The target was a bacterial CYTH domain-containing protein.

Target sequence: MLEVEIKVRIDIEEVKGKLSKLGARFIRNQQQLDTYFHHPCRDFKKTDEALRVRAVSGKYLLTYKGRRLDSQSKTREEIEIEVDNKIFDILEALTFSKVRNIEKQRSFYRWDNLKIFLDKVEGLGEFLEIEGDSWQSKEKIFQFLEELGVQRNRLIRKSYLELIEEVLL

Starting minibinder sequence: QSLRQRIFKALDPDGQPQYASAFSPAEAGQWMIEDGGLSPESVQNLEEIPGDEEDEERVLEIVEADEAAEAAAQ

Structure prediction before any mutation:
């Protein structure tokens, strides 16, 4: 299944007001603490891979993300399982090392078939992410961005991990 | 000691169901006001719907099923 995702910098309070008027429905707010890891023998920056443990709502999720397969879409393999916090001990024993913690507060909304995230990311600021599940979602995403007053030339293709590493330069 | 988020429902002024996943009805009401745009009056009548789910896809399935049931009852 093709997943279409966009990211852009926003003012969360301004966008919240517009979401309500556009009929987007709030679902939940969660604090997420993402820990990213270096592989001991594979350069994830060169292979375009990621390994993450997400602490959220009292549980942990281990996520592997494979390389982006298409320059026009964010199609990639994603494998995610719920794990115990002992996963940190396992990864350390396998000589994975921590790269970065990324902490964010995420508000989740639904509009039509789109998932809409308002993220306040520690150290980076405020972002909008929109996810759709098909090529048909692309036009809906762009229509929705216009209704929010978001310019298409402001889209960000970089992950939060990539953005944090730029700030630390 | 509930570590799982529960799903709560309120009606907005137009009579449409609004939902929040939270650890308690107080937390759900707070998020419905702050993130959902509901008035304090609207969150006084929270209904908990079945489903202690943390998976976003499962929460959406539960919410969509409840919405369909509400629409059918109208």
């Amino acid at each position: 299944m093709l997943e279409v995702e966009i990211k852009v910098r926003i003012d969360i309070e301004e966008v919240k007001g517009k979401l309500s008027k556009l009929g987007a429905r709030f679902i939940r707010n969660q604090q997420q603490l993402d820990t990213y890891f270096h592989h001991p023998c594979r350069d994830f920056k060169k292979t375009d891979e990621a390994l993450r443990v997400r602490a959220v709502s009292g549980k942990y999720l281990l996520t592997y993300k494979g390389r982006r397969l298409d320059s026009q879409s964010k199609t990639r393999e994603e494998i995610e399982i719920e794990v115990d916090n002992k996963i940190f001990d396992i990864l350390e024993a396998l000589t994975f090392s921590k790269v970065r913690n990324i902490e964010k507060q995420r508000s989740f909304y639904r509009w039509d078939n789109l998932k809409i995230f308002l993220d306040k990311v520690e150290g980076l600021g405020e972002f909008l992410e929109i996810e759709g599940d098909s090529w048909q979602s692309k036009e809906k995403i762009f229509q929705f961005l216009e209704e929010l007053g978001v310019q298409r030339n402001r889209l960000i293709r970089k992950s939060y991990l990539e953005l944090i590493e730029e700030v630390l330069l | 000691q509930s570590l799982r988020q529960r799903i709560f429902k309120a009606l907005d002024p137009d009579g449409q169901p609004q939902y929040a996943s939270a650890f308690s009805p107080a937390e759900a009401g707070q998020w419905m006001i702050e993130d959902g745009g509901l008035s304090p009056e609207s969150v006084q009548n929270l209904e908990e719907i079945p489903g202690d789910e943390e998976d976003e896809e499962r929460v959406l399935e539960i919410v969509e099923a409840d919405e369909a049931a509400e629409a059918a009852a109208q």

All structures and effects reported here were predicted by a structural model and, although plausible, have not been verified by experiment.

The first trial combined E34S and G36V in the binder's first helix and ranked far higher than the starting design. E34 had only grazed target K16, whereas S34 formed a backbone hydrogen bond with it. V36 packed against target F26, which the glycine had hardly reached, and may have helped by covering more of that aromatic ring. Neighboring contacts also shifted, with binder S21 and W31 both gaining interactions with target R28. Neither edit could be credited alone, and both were carried forward in the new reference, the design against which later trials were compared.

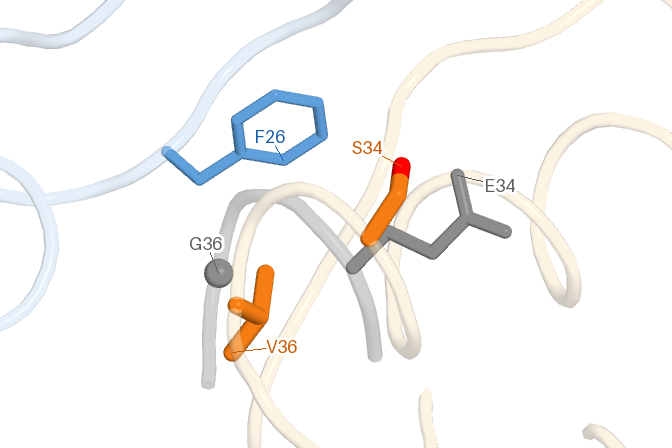
E34S and G36V beside target F26, with old side chains in gray, new ones in orange and target residues in blue. Here and below, any dashes link polar atoms that lie close in one sampled model; the text follows the consensus of the predictions, so the two can differ.

Q5E with W31M was predicted to destabilize the complex, and the reference was kept. In a binder loop, E5 formed a salt bridge with target R28, which Q5 had only brushed. In the first helix, M31 still met target F26, R28 and N29, as the tryptophan had. The contacts alone did not explain the decline, although a flexible methionine may have filled this site less well than a broad, rigid ring.

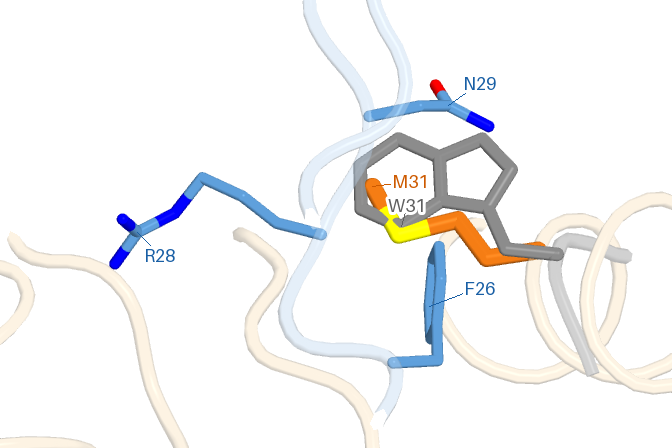
W31M with target F26, R28 and N29.

The next trial placed Q16K and A20F in the binder's second strand and ranked far lower. Binder Q16 had made no lasting contact, while A20 had rested against target F26. The variant could not be docked reliably, so its new contacts were unknown. One possibility was that phenylalanine was too large for the space occupied by the alanine methyl group.

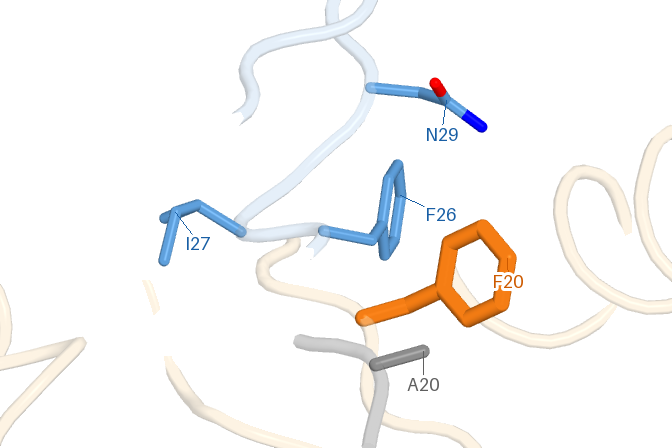
A20F with target F26, I27 and N29.

A variant carrying F23N and E64D was expected to be a weaker binder. The loop residue F23 had lain against target S57, and the smaller, polar asparagine lost this contact. In the second helix, the shorter D64 gave up the marginal approach of E64 to target R25. A backbone hydrogen bond from binder E54 to target R28 also disappeared, so several modest losses may have added up.

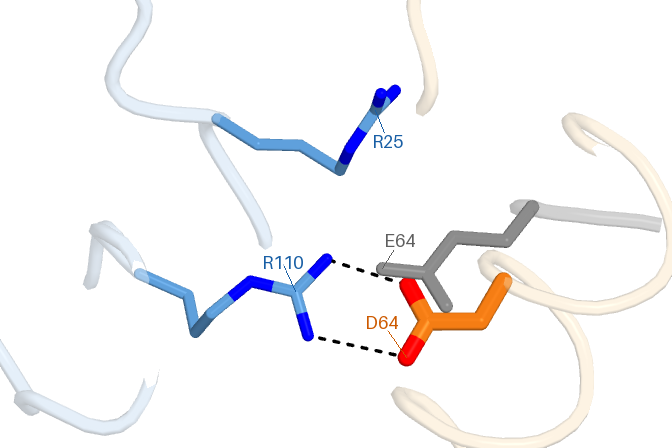
E64D with target R25 and R110.

S34Q and E56V together were predicted to be deleterious. Q34 retained the backbone hydrogen bond to target K16, and V56, in the second helix, kept the contact with target I27 while adding F108. Binder W31, however, no longer lay against target R28. That loss, or the removal of an acid from near the target's basic residues, may have outweighed the added nonpolar contact.

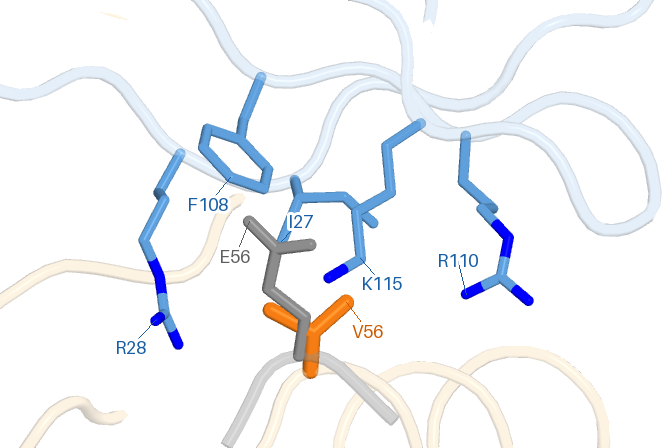
E56V with target I27, R28, F108, R110 and K115.

The second-helix pair E56Q and E64R also ranked lower than the reference. Q56 only skimmed target I27, where the glutamate had packed, and R64 brought a positive charge close to target R25. Replacing two acids with an amide and a base probably made the helix a poorer match for this arginine-rich surface.

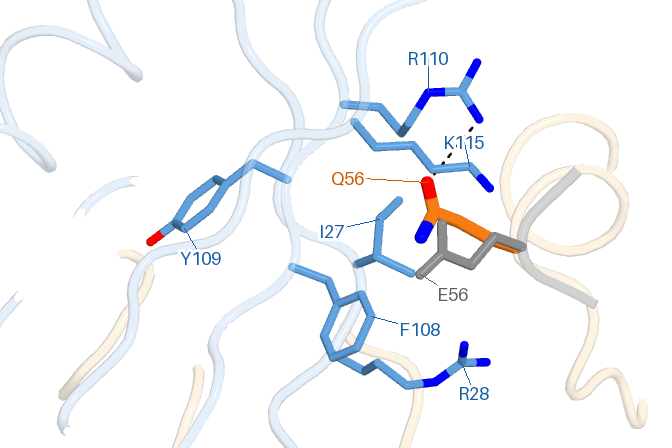
E56Q with target I27, R28, F108, Y109, R110 and K115.

Combining E53Y with E64V was predicted to destabilize the complex. The loop residue E53 had been at the edge of target R28, and the tyrosine found no consistent partner. V64 remained as peripheral to target R25 as E64 had been. Binder E54 lost its backbone hydrogen bond to target R28, and binder V63 lost its packing with target R25, suggesting that the cost arose partly through neighboring residues.

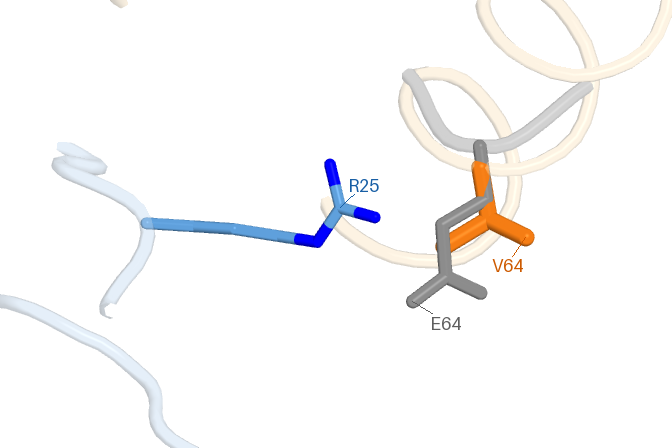
E64V with target R25.

F23I with E53R gave a design expected to bind more weakly. R53 gained a backbone hydrogen bond to target R28, but I23 failed to keep the phenylalanine's contact with target S57. Since asparagine had also lost that contact, it seemed to depend on the reach or shape of the ring rather than on hydrophobicity alone. The charge reversal near target R28 may have contributed as well.

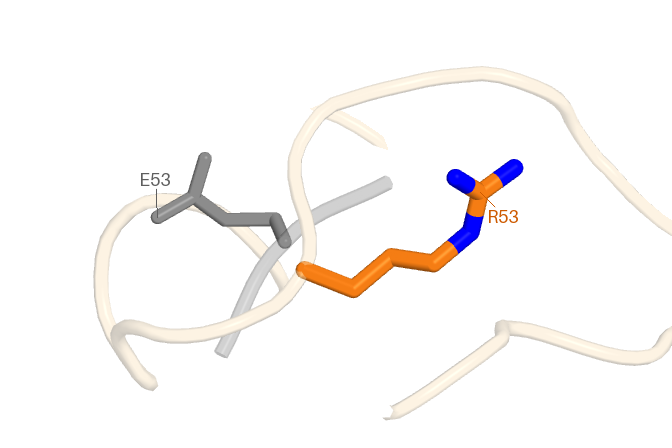
E53R, with no target residue near enough to be drawn.

W31S and E56Y were predicted to be strongly deleterious. Y56 lay against target I27, F108 and K115 and hydrogen-bonded to the backbone of target Y109. S31, however, kept only F26 of the tryptophan's three target partners, and binder S21 lost its packing with target R28. The new tyrosine contacts apparently could not make up for the loss of a large ring and a negative charge.

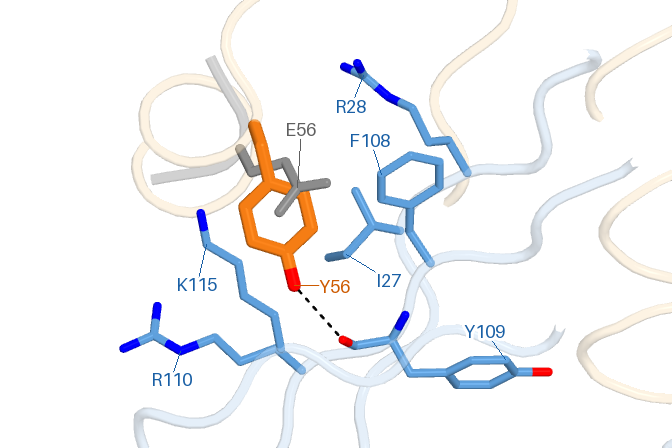
E56Y with target I27, R28, F108, Y109, R110 and K115.

The trial of Q5E with S21L was predicted to stabilize the complex, and both edits entered the reference. E5 again formed a salt bridge with target R28. In the second strand, L21 preserved the backbone-to-backbone hydrogen bond with target I27 and traded the serine's hydrogen bond to target R28 for nonpolar contact with both residues. Binder V59 also reached target I27, although binder E54 lost its links to target R28 and K59. Leucine plausibly suited the surface formed by the isoleucine and the arginine's aliphatic stem. Because Q5E had earlier ranked lower alongside W31M, its salt bridge did not by itself ensure a gain.

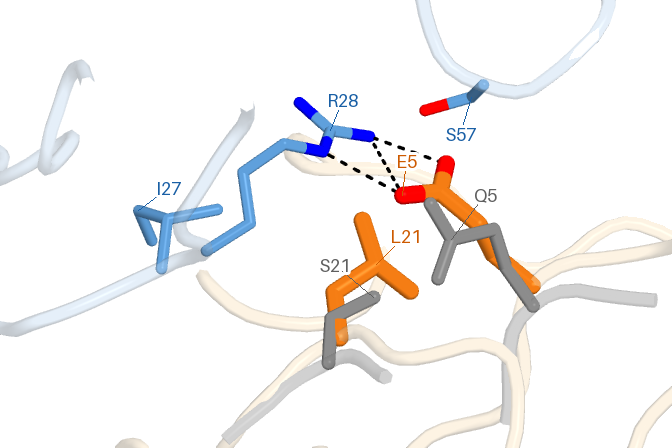
S21L and Q5E with target I27, R28 and S57.

Against this updated reference, W31L with V36G ranked far lower. L31 touched target F26 but no longer R28 or N29, and the return to glycine at position 36 removed most of another contact with F26. Binder F23 also left target S57, while binder E56 shifted from target I27 and R110 toward F108 and K115. Shrinking both side chains probably left the first helix poorly seated.

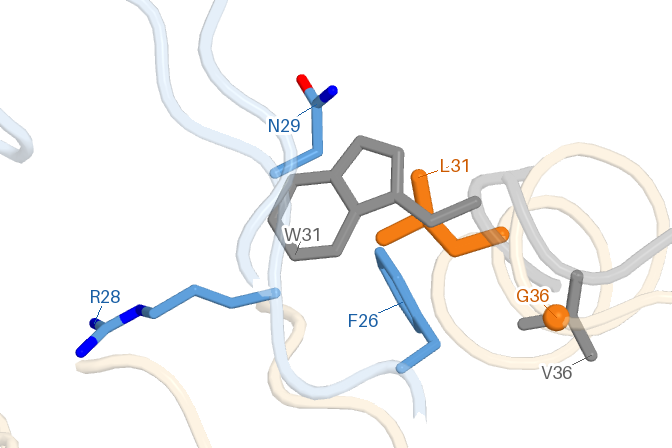
W31L and V36G with target F26, R28 and N29.

S34L and E57K produced a variant expected to be a much weaker binder. S34 had made the backbone hydrogen bond to target K16, and E57, in the second helix, had formed a salt bridge with target R110. The model found no dependable binding arrangement for the variant. Repulsion between binder K57 and target R110 was a plausible cause, but an effect of the leucine could not be excluded.

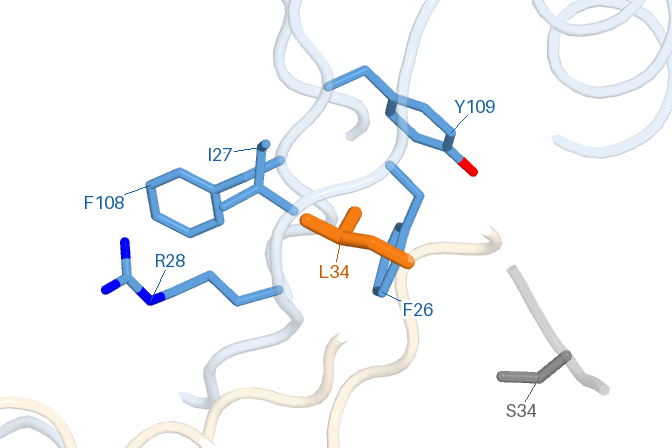
S34L in the variant overlaid on the earlier design's pose, with target F26, I27, R28, F108 and Y109.

A20L with E67V was predicted to destabilize the complex severely. L20 still met target F26, but V67, in the second helix, lost the glutamate's salt bridge with target R25. The first helix also lost hydrogen bonds, from binder S34 to target K16 and from binder D35 to target S107 and Y109. The larger residue at position 20 may have displaced that helix, in line with the crowding suggested for A20F.

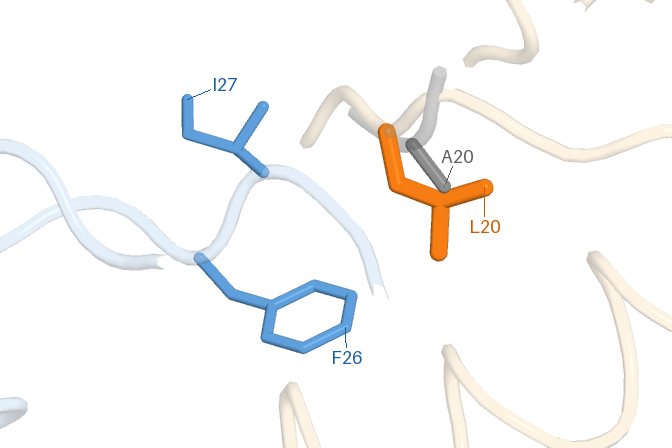
A20L with target F26 and I27.

The pairing of L21I with F23E ranked far below the reference. I21 retained the backbone hydrogen bond and packing with target I27 but lost target R28, and E23 scarcely reached target S57. Binder E56 gained a salt bridge with target R28, yet both it and binder V59 lost contact with target I27. Isoleucine, which branches closer to the backbone, seemed unable to span the same surface as leucine.

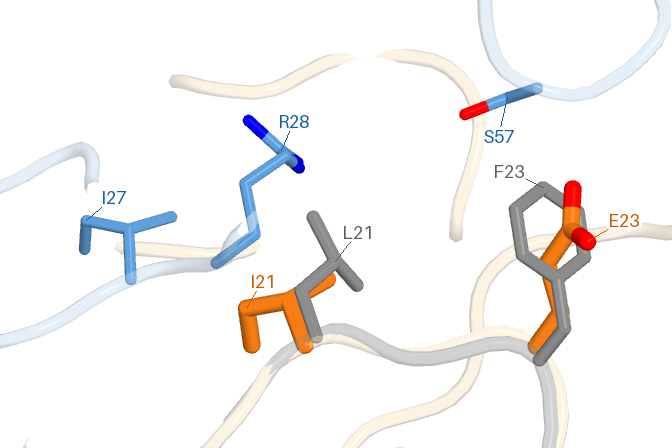
L21I and F23E with target I27, R28 and S57.

E5A and L21F were predicted to be highly deleterious. A5 could not form the salt bridge with target R28, and F21, like isoleucine, kept its interactions with target I27 but not with R28. The arginine thus lost a charged and a nonpolar partner at once, which probably accounted for part of the decline. Binder E56 also came away from target I27 and R110.

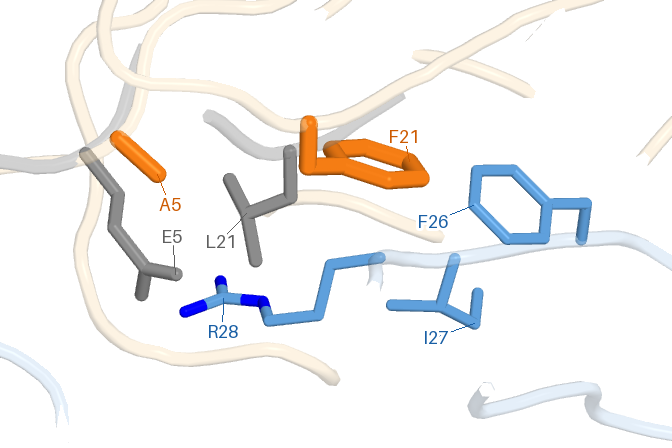
L21F and E5A with target F26, I27 and R28.

A design with A20E and E56F was expected to be a far weaker binder. In the reference, A20 had sat against target F26, while E56 had packed with target I27 and R110 and formed a salt bridge with R110. The variant's placement was too uncertain to assign contacts. A larger, charged residue beside target F26 and the removal of an acid beside target R110 were both possible causes.

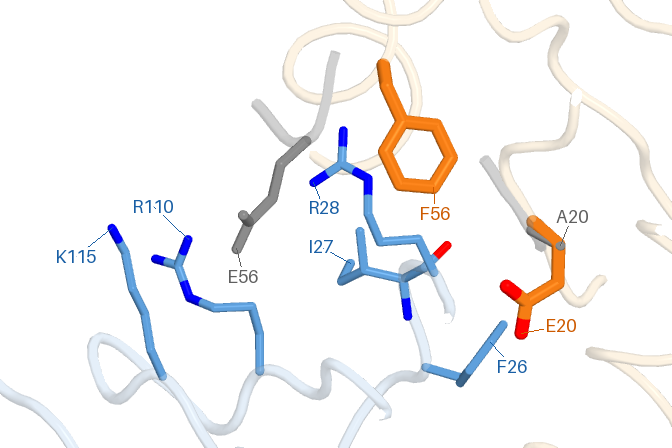
E56F and A20E in the variant overlaid on the earlier design's pose, with target F26, I27, R28, R110 and K115.

The best design overall carried Q5E, S21L, E34S and G36V. It ranked far higher than the starting design, and its interface was predicted with confidence.

Final sequence: QSLRERIFKALDPDGQPQYALAFSPAEAGQWMISDVGLSPESVQNLEEIPGDEEDEERVLEIVEADEAAEAAAQ

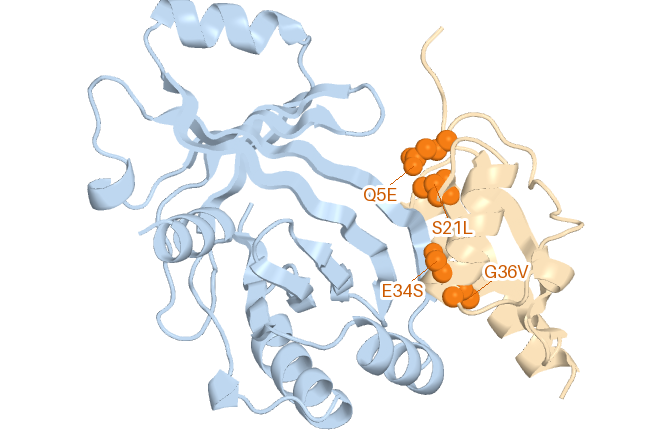
The final complex, with the target in pale blue, the binder in pale orange and side chains that differ from the start as orange spheres.

Overall, the predictions favored a binder that paired its backbone with the target strand spanning R25 to N29, through binder P17 and L21, and covered that strand with closely fitted side chains. Target F26 was best served by a small alanine at binder position 20, a broad tryptophan at 31 and a valine at 36. Leucine at binder position 21 spanned target I27 and R28, and phenylalanine at 23 reached target S57. Binder S34 and D35 supplied polar contacts to target K16, with D35 also hydrogen-bonding to target N29, S107 and Y109.

Around this core, the predictions favored acids facing the target's arginines: binder E5 for R28, E56 and E57 for R110, and E67 for R25. They disfavored designs that enlarged binder position 20, replaced the rings at 23 or 31, exchanged L21 for isoleucine or phenylalanine, or neutralized or reversed the acids in and just before the second helix, even when new contacts appeared. Because edits were always made in pairs, these preferences for individual positions remained inferences.